The target is the copper resistance protein CopZ from Chloracidobacterium.

Target sequence, possibly one domain of the protein: MREDIIEIEGMSCERCVRAVEAALRSLAGVETRRVEIGRAVVAYSPDTVSRAKVVEAIEEAGFACC

Starting antibody Fv, with heavy chain (HC) and light chain (LC) each numbered sequentially: VH: QVQLQQSGAELVRPGTSVKMSCKAAGYNFLFIYLGWIKQRPGHGLEWIGDIDQEDGETNYNEKFKVKATLTADTSSVTAYMQLSSLTSEDSAIYYCTRNNMNRLDYWGQGTLVTVSA VL: DIVMTQSPSSLAMSVGQKVTLSCKSSQSLYDSKAKVNFLAWYQQKPGQSPKMLVYFASHRASGVPDRFIGSGSGTDFTLTISSVQAEDLADYFCQQNYDGVLTFGAGTKLELK

Here is the predicted structure of the unmutated complex.
């Protein structure tokens, strides 16, 4: 399992935190460790999920990743 | 595939009401607000309001707060907009759109409303 | 309400030319907490619904060609089309979503010579 910190732009409120949490929960094989304004800490196996897929899920929820 | 399928064109008389629909598919209807946009032919775009389909809470542009009523039916996966007291200024194309954190990322095909004496 | 002013109202260009469209807001759209400008660009081809091109001033939406480049900050924003294609014939609208009351610019009509 790899732990990544994903920096996120466009988050300004607690609803944003919940939206990112929901997006990450929908991804199989991703463990959400922490979501706060500006970032998410996730763990996953690189063999099954790429960082690009995690980023894609967050961006589909309405945000941007750095 | 996200789809927003709107009801057909309406030809109506001044002083009446019209109700149009927007059926959603391809995503979880409760997770993303639906918004409504007015476009008069040859004019720009005006935001009417949006609805949180989960609890029915609405956020209206003050300009449309008396004119428009937004509702949703979760069992049919459909949002509705009713326009009241129609005048010629209400003749327009009306779009429903996914309001994804204030990004309007998917749009219906539009419903043409023509108000004619 | 935040007023969005677009210029020019229309222009005609040849295929391959660089196009720059201007959008100005009546107040800053930058949010220091979110670290973005709440500004989006939409394309509307004749007879079609609008399509989002850019959000957060500079982030291209999925599937949008690289020739569409959003830039700017605060109150001054641009959409650049680095090499105009025939299919880019459309109206272009900017939109702010800073304060929960969404407003659009009046649009720029792009015509091909």
């Amino acid at each position: 399992m790899r732990e990544d910190i994903i920096e996120i732009e466009g988050m300004s409120c607690e609803r944003c935190v919940r939206a990112v949490e929901a997006a990450l929960r929908s991804l199989a094989g991703v463990e959400t460790r922490r979501v706060e304004i500006g970032r998410a800490v996730v763990a996953y196996s690189p063999d099954t999920v790429s960082r690009a897929k995690v980023v894609e899920a967050i961006e589909e929820a309405g945000f941007a990743c750095c | 595939q996200v789809q927003l399928q709107q009801s057909g064109a309406e030809l109506v008389r001044p002083g009446t009401s019209v109700k149009m629909s927007c059926k959603a598919a391809g995503y979880n209807f409760l997770f993303i607000y639906l918004g409504w946009i007015k476009q008069r032919p040859g004019h720009g775009l005006e935001w009417i309001g949006d609805i949180d389909q989960e609890d029915g809470e609405t956020n209206y542009n003050e300009k449309f707060k008396v004119k428009a009523t937004l509702t949703a039916d979760t069992s049919s996966v459909t949002a509705y907009m009713q326009l009241s007291s129609l005048t010629s200024e209400d003749s327009a194309i009306y779009y429903c759109t996914r309001n994804n954190m204030n990004r309007l990322d998917y749009w219906g095909q539009g419903t043409l409303v023509t108000v004619s004496a | 309400d935040i007023v969005m002013t677009q210029s020019p109202s229309s222009l005609a260009m040849s295929v391959g030319q660089k196009v720059t469209l201007s959008c100005k807001s009546s107040q800053s759209l930058y949010d220091s907490k979110a670290k973005v400008n709440f500004l989006a660009w939409y394309q509307q081809k004749p007879g079609q619904s609008p399509k989002m091109l850019v959000y957060f001033a500079s982030h291209r939406a999925s599937g949008v060609p690289d020739r569409f480049i959003g830039s700017g900050s605060g109150t001054d924003f641009t959409l650049t089309i680095s090499s105009v294609q025939a299919e880019d014939l459309a109206d272009y609208f900017c939109q702010q979503n800073y304060d929960g009351v969404l407003t659009f610019g009046a649009g720029t009509k792009l015509e091909l010579k």

Every structure and binding outcome here is predicted by computation, and none has been measured.

## Mutant 1: HC 100

Q: In the starting design, our first incumbent, HC N100 in CDR-H3 hydrogen-bonds to the backbone of target E60. What does N to W at position 100 do?

A: Computed binding goes down, and the incumbent stays. The mutant has no reliably predicted pose, so its contacts are unknown. The indole ring may be too bulky to sit against this target helix.

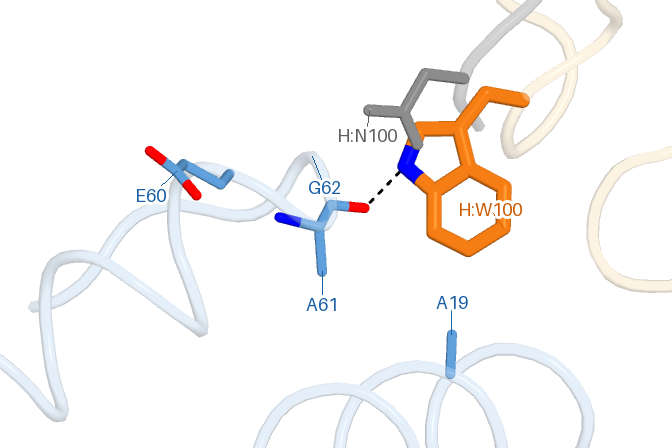
HC N to W at position 100 near target E60, A61 and G62, with the old side chain gray, the new one orange and target residues blue. Each close-up shows one of several predicted models, with close polar atoms joined by dashes; a bond that most other predictions lack is treated as absent in the text.

## Mutant 2: LC 36

Q: LC V36 in CDR-L1 rests against target loop residues E9 and G10. What follows from V to N at position 36?

A: Computed binding goes down sharply, so valine stays. No trustworthy pose emerges. Glycine leaves the target backbone exposed to close packing, which probably suits valine better than a polar amide that must shed water.

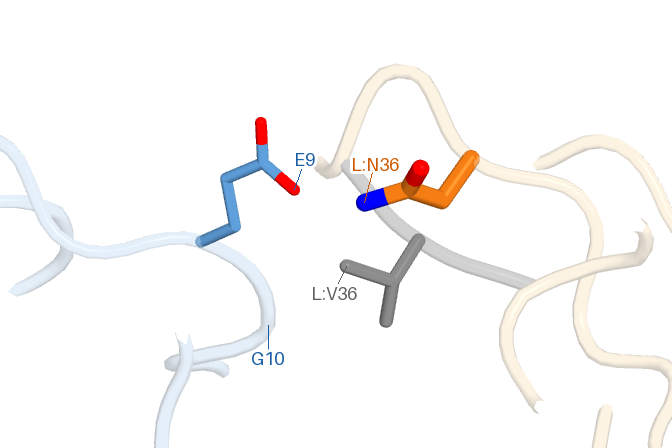
LC V to N at position 36, beside target E9 and G10.

## Mutant 3: LC 31

Q: LC D31 in CDR-L1 only grazes target S12. Does D to E at position 31 matter?

A: Computed binding is essentially unchanged, and the incumbent stands. Glutamate also just brushes S12, keeping the same charge and apparently finding no use for its extra reach.

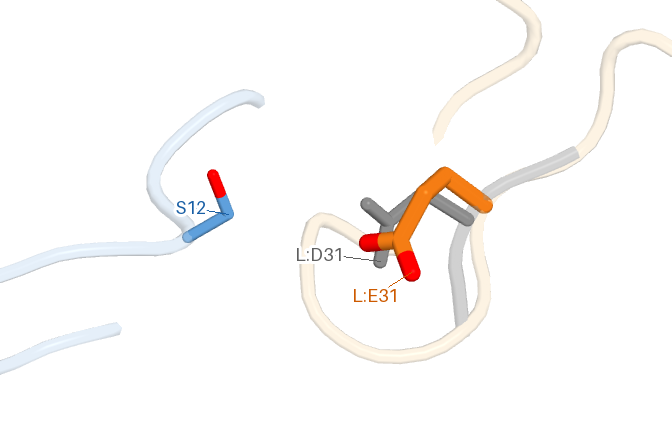
LC D to E at position 31, near target S12.

## Mutant 4: HC 100

Q: HC N100 bonds to the backbone of target E60. How does the longer amide of N to Q at position 100 fare?

A: Computed binding holds about level, so asparagine remains. Glutamine keeps the hydrogen bond and also leans on target A61. The cost of ordering a more flexible side chain may offset that added contact.

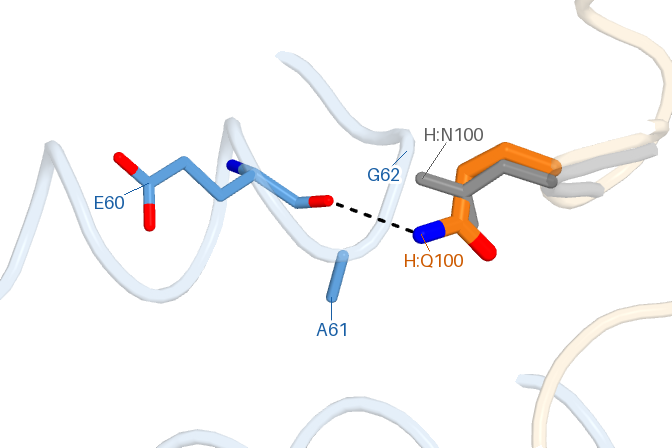
HC N to Q at position 100, with target E60, A61 and G62.

## Mutant 5: LC 31

Q: LC D31 makes only glancing contact with target S12. What about D to F at position 31?

A: Computed binding goes down, and aspartate is retained. The pose is too uncertain to interpret. Since glutamate is tolerated, this site may prefer an acidic or polar group to a greasy ring, perhaps to maintain the shape of CDR-L1.

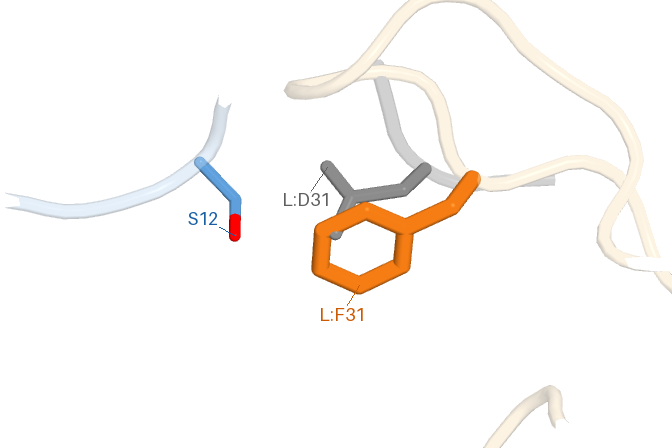
LC D to F at position 31, near target S12.

## Mutant 6: HC 100

Q: The incumbent still has HC N100 bonded to the backbone of target E60. What happens with N to T at position 100?

A: Computed binding goes up, making this mutant the incumbent. Threonine gives up the hydrogen bond and nestles against target A61. Glutamine reaches A61 without benefit, so the advantage probably lies in threonine's compact, branched shape, which can pack with little loss of freedom.

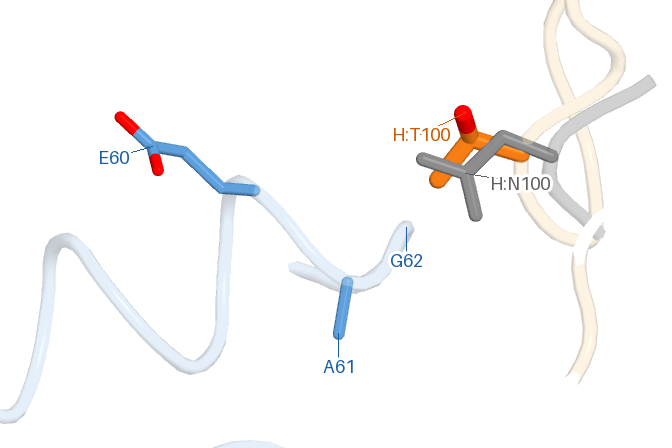
HC N to T at position 100, with target E60, A61 and G62.

## Mutant 7: LC 34

Q: LC A34 in CDR-L1 lies against target G10, and their backbones hydrogen-bond. What is the effect of A to L at position 34?

A: Computed binding goes down steeply, and alanine stays. The complex cannot be modelled with confidence. A bond between backbones needs a close approach, which leucine's bulk probably obstructs.

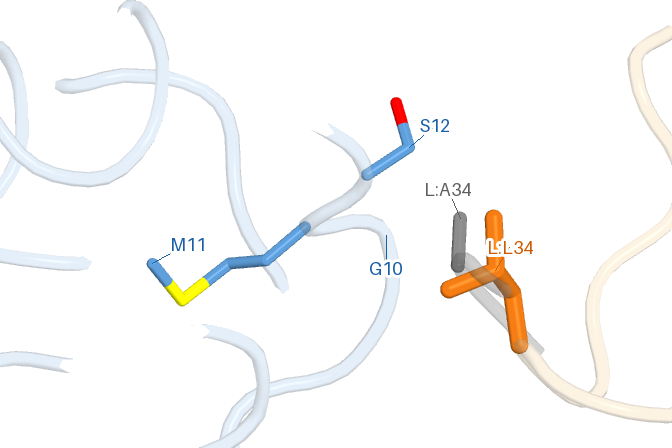
LC A to L at position 34, beside target G10, M11 and S12.

## Mutant 8: HC 32

Q: HC I32 in CDR-H1 has no consistent contact with the target. What comes of I to F at position 32?

A: Up goes computed binding, and F32 joins the incumbent. The ring packs against target E60, while HC N102 gains a hydrogen bond to the backbone of target G10. Phenylalanine likely bridges a gap that isoleucine cannot, and may help seat CDR-H3.

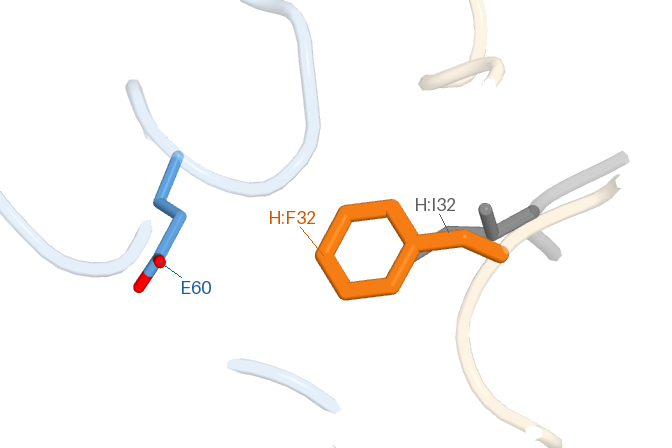
HC I to F at position 32, next to target E60.

## Mutant 9: LC 55

Q: Framework residue LC Y55 bonds to the backbone of target F63 in the starting design, but has no stable contact in the incumbent. How does Y to R at position 55 turn out?

A: Computed binding goes down, so tyrosine is kept. Arginine hydrogen-bonds to the backbone of target E59 and F63. However, HC N102 loses its bonds to target G10 and G62, and HC R103 loses its bond to E59. The newcomer seems to compete with CDR-H3 for the same stretch of backbone.

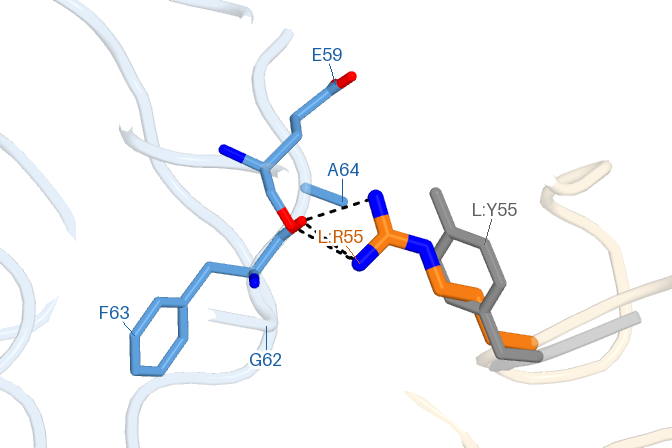
LC Y to R at position 55, with target E59, G62, F63 and A64.

## Mutant 10: LC 34

Q: LC A34 now touches target G10, M11 and S12, keeping its backbone bond to G10. What does A to L at position 34 do in this background?

A: Again computed binding goes down by a wide margin, leaving the incumbent in place. There is no dependable pose. The same result in a second background strengthens the inference that this loop leaves room only for a small side chain.

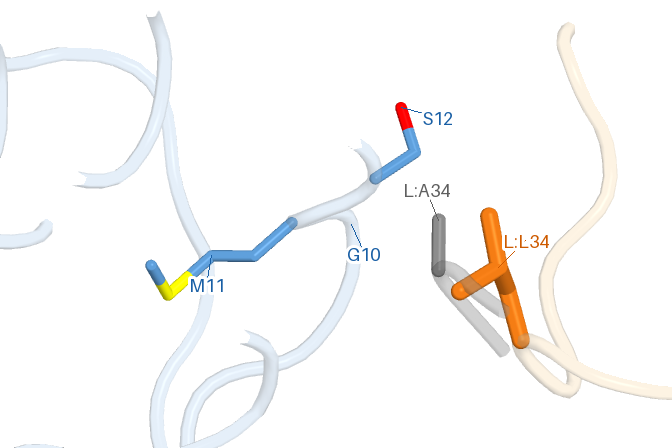
LC A to L at position 34, alongside target G10, M11 and S12.

## Mutant 11: HC 102

Q: HC N102 in CDR-H3 hydrogen-bonds to the backbone of target G10 and G62. What results from N to H at position 102?

A: Computed binding goes down a long way, and asparagine stays. Histidine loses those bonds and scarcely reaches G10. A small amide appears to have the right geometry to link these two target loops, which the larger imidazole ring cannot reproduce.

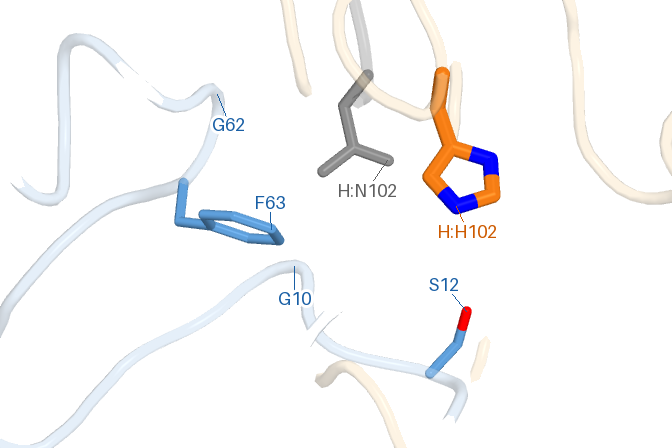
HC N to H at position 102, among target G10, S12, G62 and F63.

## Mutant 12: HC 103

Q: HC R103 in CDR-H3 bonds to the backbone of target E59, G62 and F63, and packs against G62. What does R to S at position 103 bring?

A: Computed binding barely moves, and the incumbent keeps arginine. Serine makes no lasting contact, but LC Y55 regains its bond to the backbone of F63. That may compensate, or arginine's bonds may be worth little once the cost of shedding water is paid.

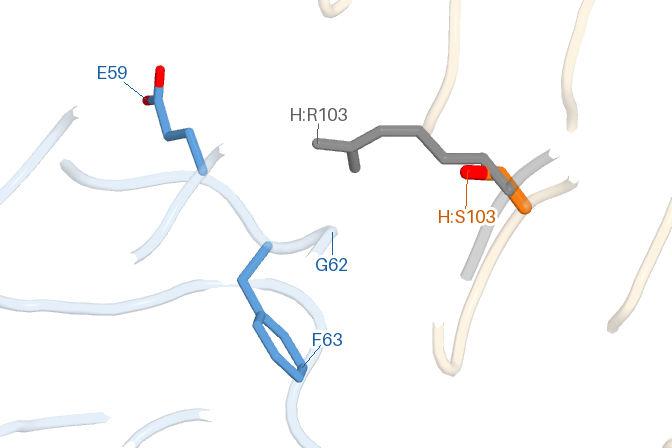
HC R to S at position 103, with target E59, G62 and F63.

## Mutant 13: HC 101

Q: HC M101 in CDR-H3 packs against target R15, C16, A19 and F63, and its backbone bonds to that of A61. How does M to I at position 101 compare?

A: With isoleucine, computed binding goes up, and the substitution is carried forward. I101 keeps R15, C16 and F63 but loses A19 and the backbone bond. The contacts alone do not explain the gain, though a stiffer hydrophobic side chain may fit this largely nonpolar patch more snugly.

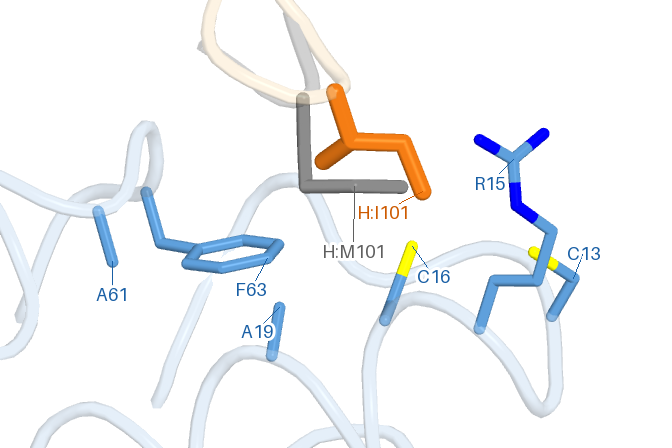
HC M to I at position 101, with target R15, C16, A19, A61 and F63.

## Mutant 14: HC 31, 56 and 104, LC 59

Q: This mutant combines HC F to N at position 31, G to L at position 56 and L to I at position 104 with LC H to K at position 59. HC F31 rests on target A22 and S26, HC G56 and L104 make no persistent contact, and LC H59 in CDR-L2 skims target E9 and A64. What is the net effect?

A: Computed binding goes up, and all four substitutions enter the incumbent. LC K59 forms a salt bridge with target E9, while none of the new HC residues holds a contact. The charge pair is a plausible contributor, but no substitution is tested alone, so none can take the credit.

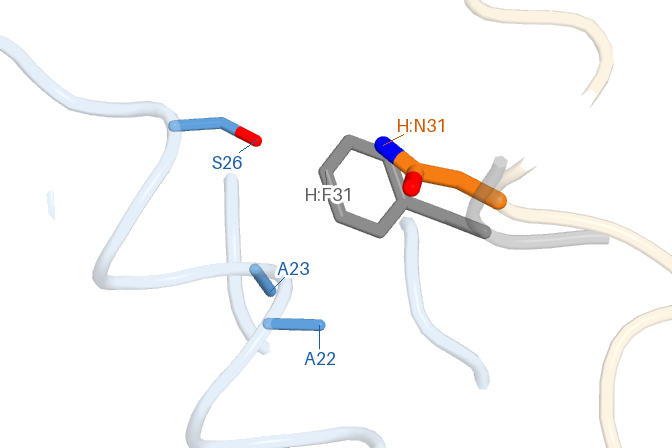
HC F to N at position 31, near target A22, A23 and S26.

## Mutant 15: LC 33

Q: LC K33 in CDR-L1 lies against target S12 and I37. What happens with K to Y at position 33?

A: Computed binding goes down, and lysine remains. Tyrosine touches the same residues, so the contacts offer no explanation. Lysine's flexibility or positive charge may suit this glutamate-rich target better.

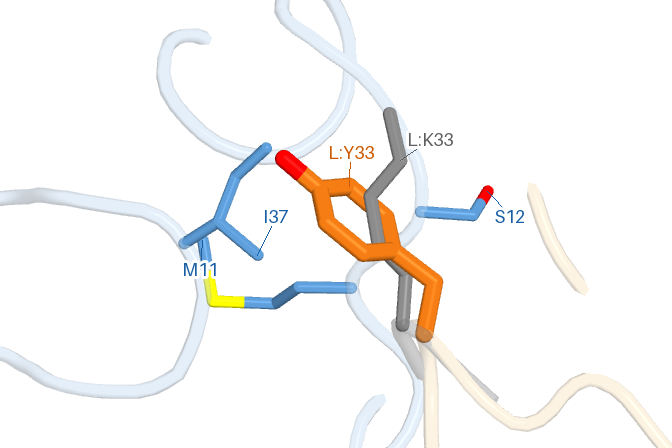
LC K to Y at position 33, with target M11, S12 and I37.

## Mutant 16: HC 100

Q: HC T100 packs against target A61 and G62. Where does T to G at position 100 lead?

A: Computed binding goes down heavily, so threonine stays. Glycine hardly touches A61. HC Y33 gains packing on target R15, but HC R103 loses its bond to target G62, and LC K59 its salt bridge to target E9. Removing the side chain probably leaves a gap and loosens CDR-H3, shifting the wider interface.

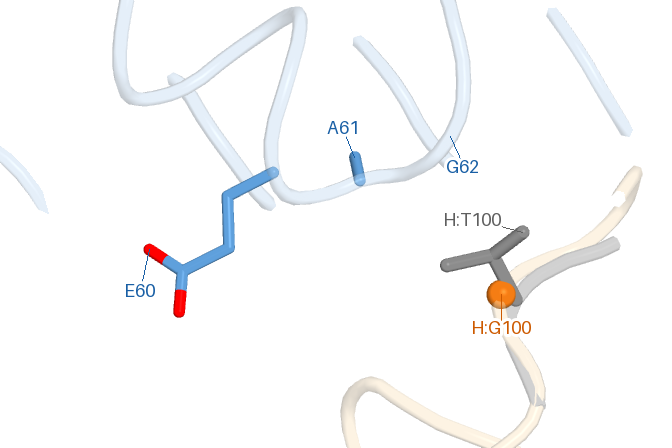
HC T to G at position 100, with target E60, A61 and G62.

## Mutant 17: HC 100, 102 and 103, LC 33

Q: Here HC T to G at position 100, N to S at position 102 and R to K at position 103 accompany LC K to R at position 33. On the target, HC T100 touches A61 and G62, HC N102 bonds to G10 and G62, HC R103 bonds to E59 and G62, and LC K33 touches S12 and I37. How does the combination fare?

A: Computed binding goes down markedly, and the incumbent holds. HC G100 only grazes A61, HC S102 bonds to G62 alone, and HC K103 bonds to E59 while packing on E60 and G62. LC R33 bonds to the S12 backbone but leaves I37.

Elsewhere, HC N31 gains a bond to target S26, and HC R98 and I101 gain packing on target E60 and A19 respectively. Meanwhile I101 leaves target C16, and the LC K59 salt bridge disappears. Glycine alone causes a large drop and could account for this one, so the other substitutions cannot be judged individually.

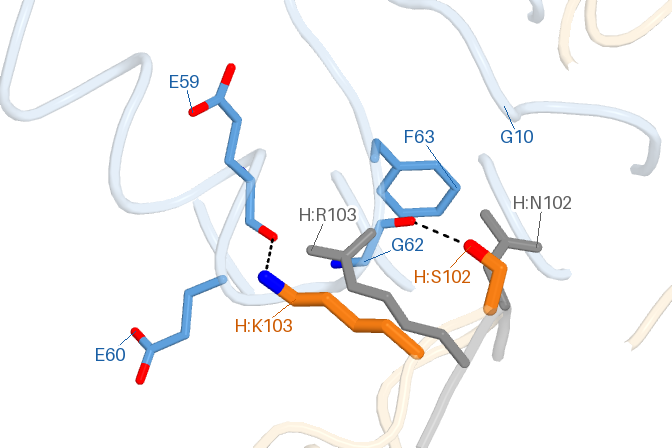
HC R to K at position 103 and N to S at position 102, with target G10, E59, E60, G62 and F63.

## The resulting design

The best design is mutant 14: VH: QVQLQQSGAELVRPGTSVKMSCKAAGYNFLNFYLGWIKQRPGHGLEWIGDIDQEDLETNYNEKFKVKATLTADTSSVTAYMQLSSLTSEDSAIYYCTRNTINRIDYWGQGTLVTVSA VL: DIVMTQSPSSLAMSVGQKVTLSCKSSQSLYDSKAKVNFLAWYQQKPGQSPKMLVYFASKRASGVPDRFIGSGSGTDFTLTISSVQAEDLADYFCQQNYDGVLTFGAGTKLELK

It carries HC N31, F32, L56, T100, I101 and I104, plus LC K59. Its computed binding is far above that of the starting design, and its interface is predicted with confidence.

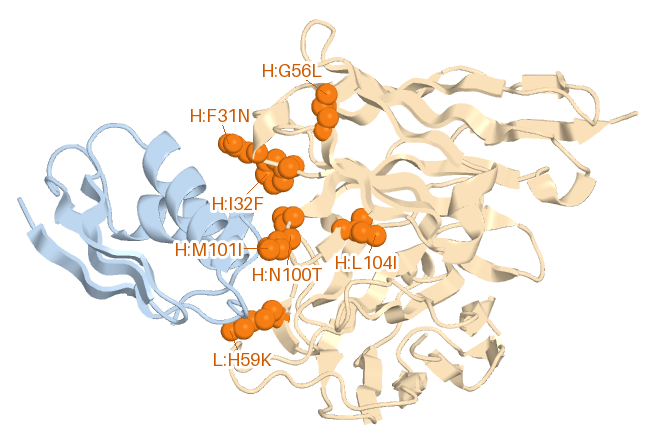
The whole final complex, with the target pale blue, the binder pale orange and the side chains that differ from the start as orange spheres.

## What CopZ wants from a binder

The predictions favor close packing and backbone hydrogen bonds around target E9 to S12 and E59 to A64. In CDR-H3, they favor compact threonine at HC 100 against target A61 and G62, branched hydrophobic isoleucine at HC 101 against R15, C16 and F63, and asparagine at HC 102 linking G10 to G62. An aromatic ring at HC 32 suits target E60, while HC 103 accepts serine as well as arginine.

On the LC, they favor small alanine at 34 and nonpolar valine at 36 against the target's G10 loop, with lysine at 33 beside S12 and I37. LC F56 covers target G10, F63 and A64, HC Y33 bonds to R15, and HC R98 and LC K59 form salt bridges with E60 and E9, though none of these is tested on its own.

The predictions disfavor tryptophan or glycine at HC 100, histidine at HC 102, bulk at LC 34, an amide at LC 36, and the aromatic rings tried at LC 31 and 33. They also disfavor arginine at LC 55, whose new hydrogen bonds come at the expense of those made by CDR-H3.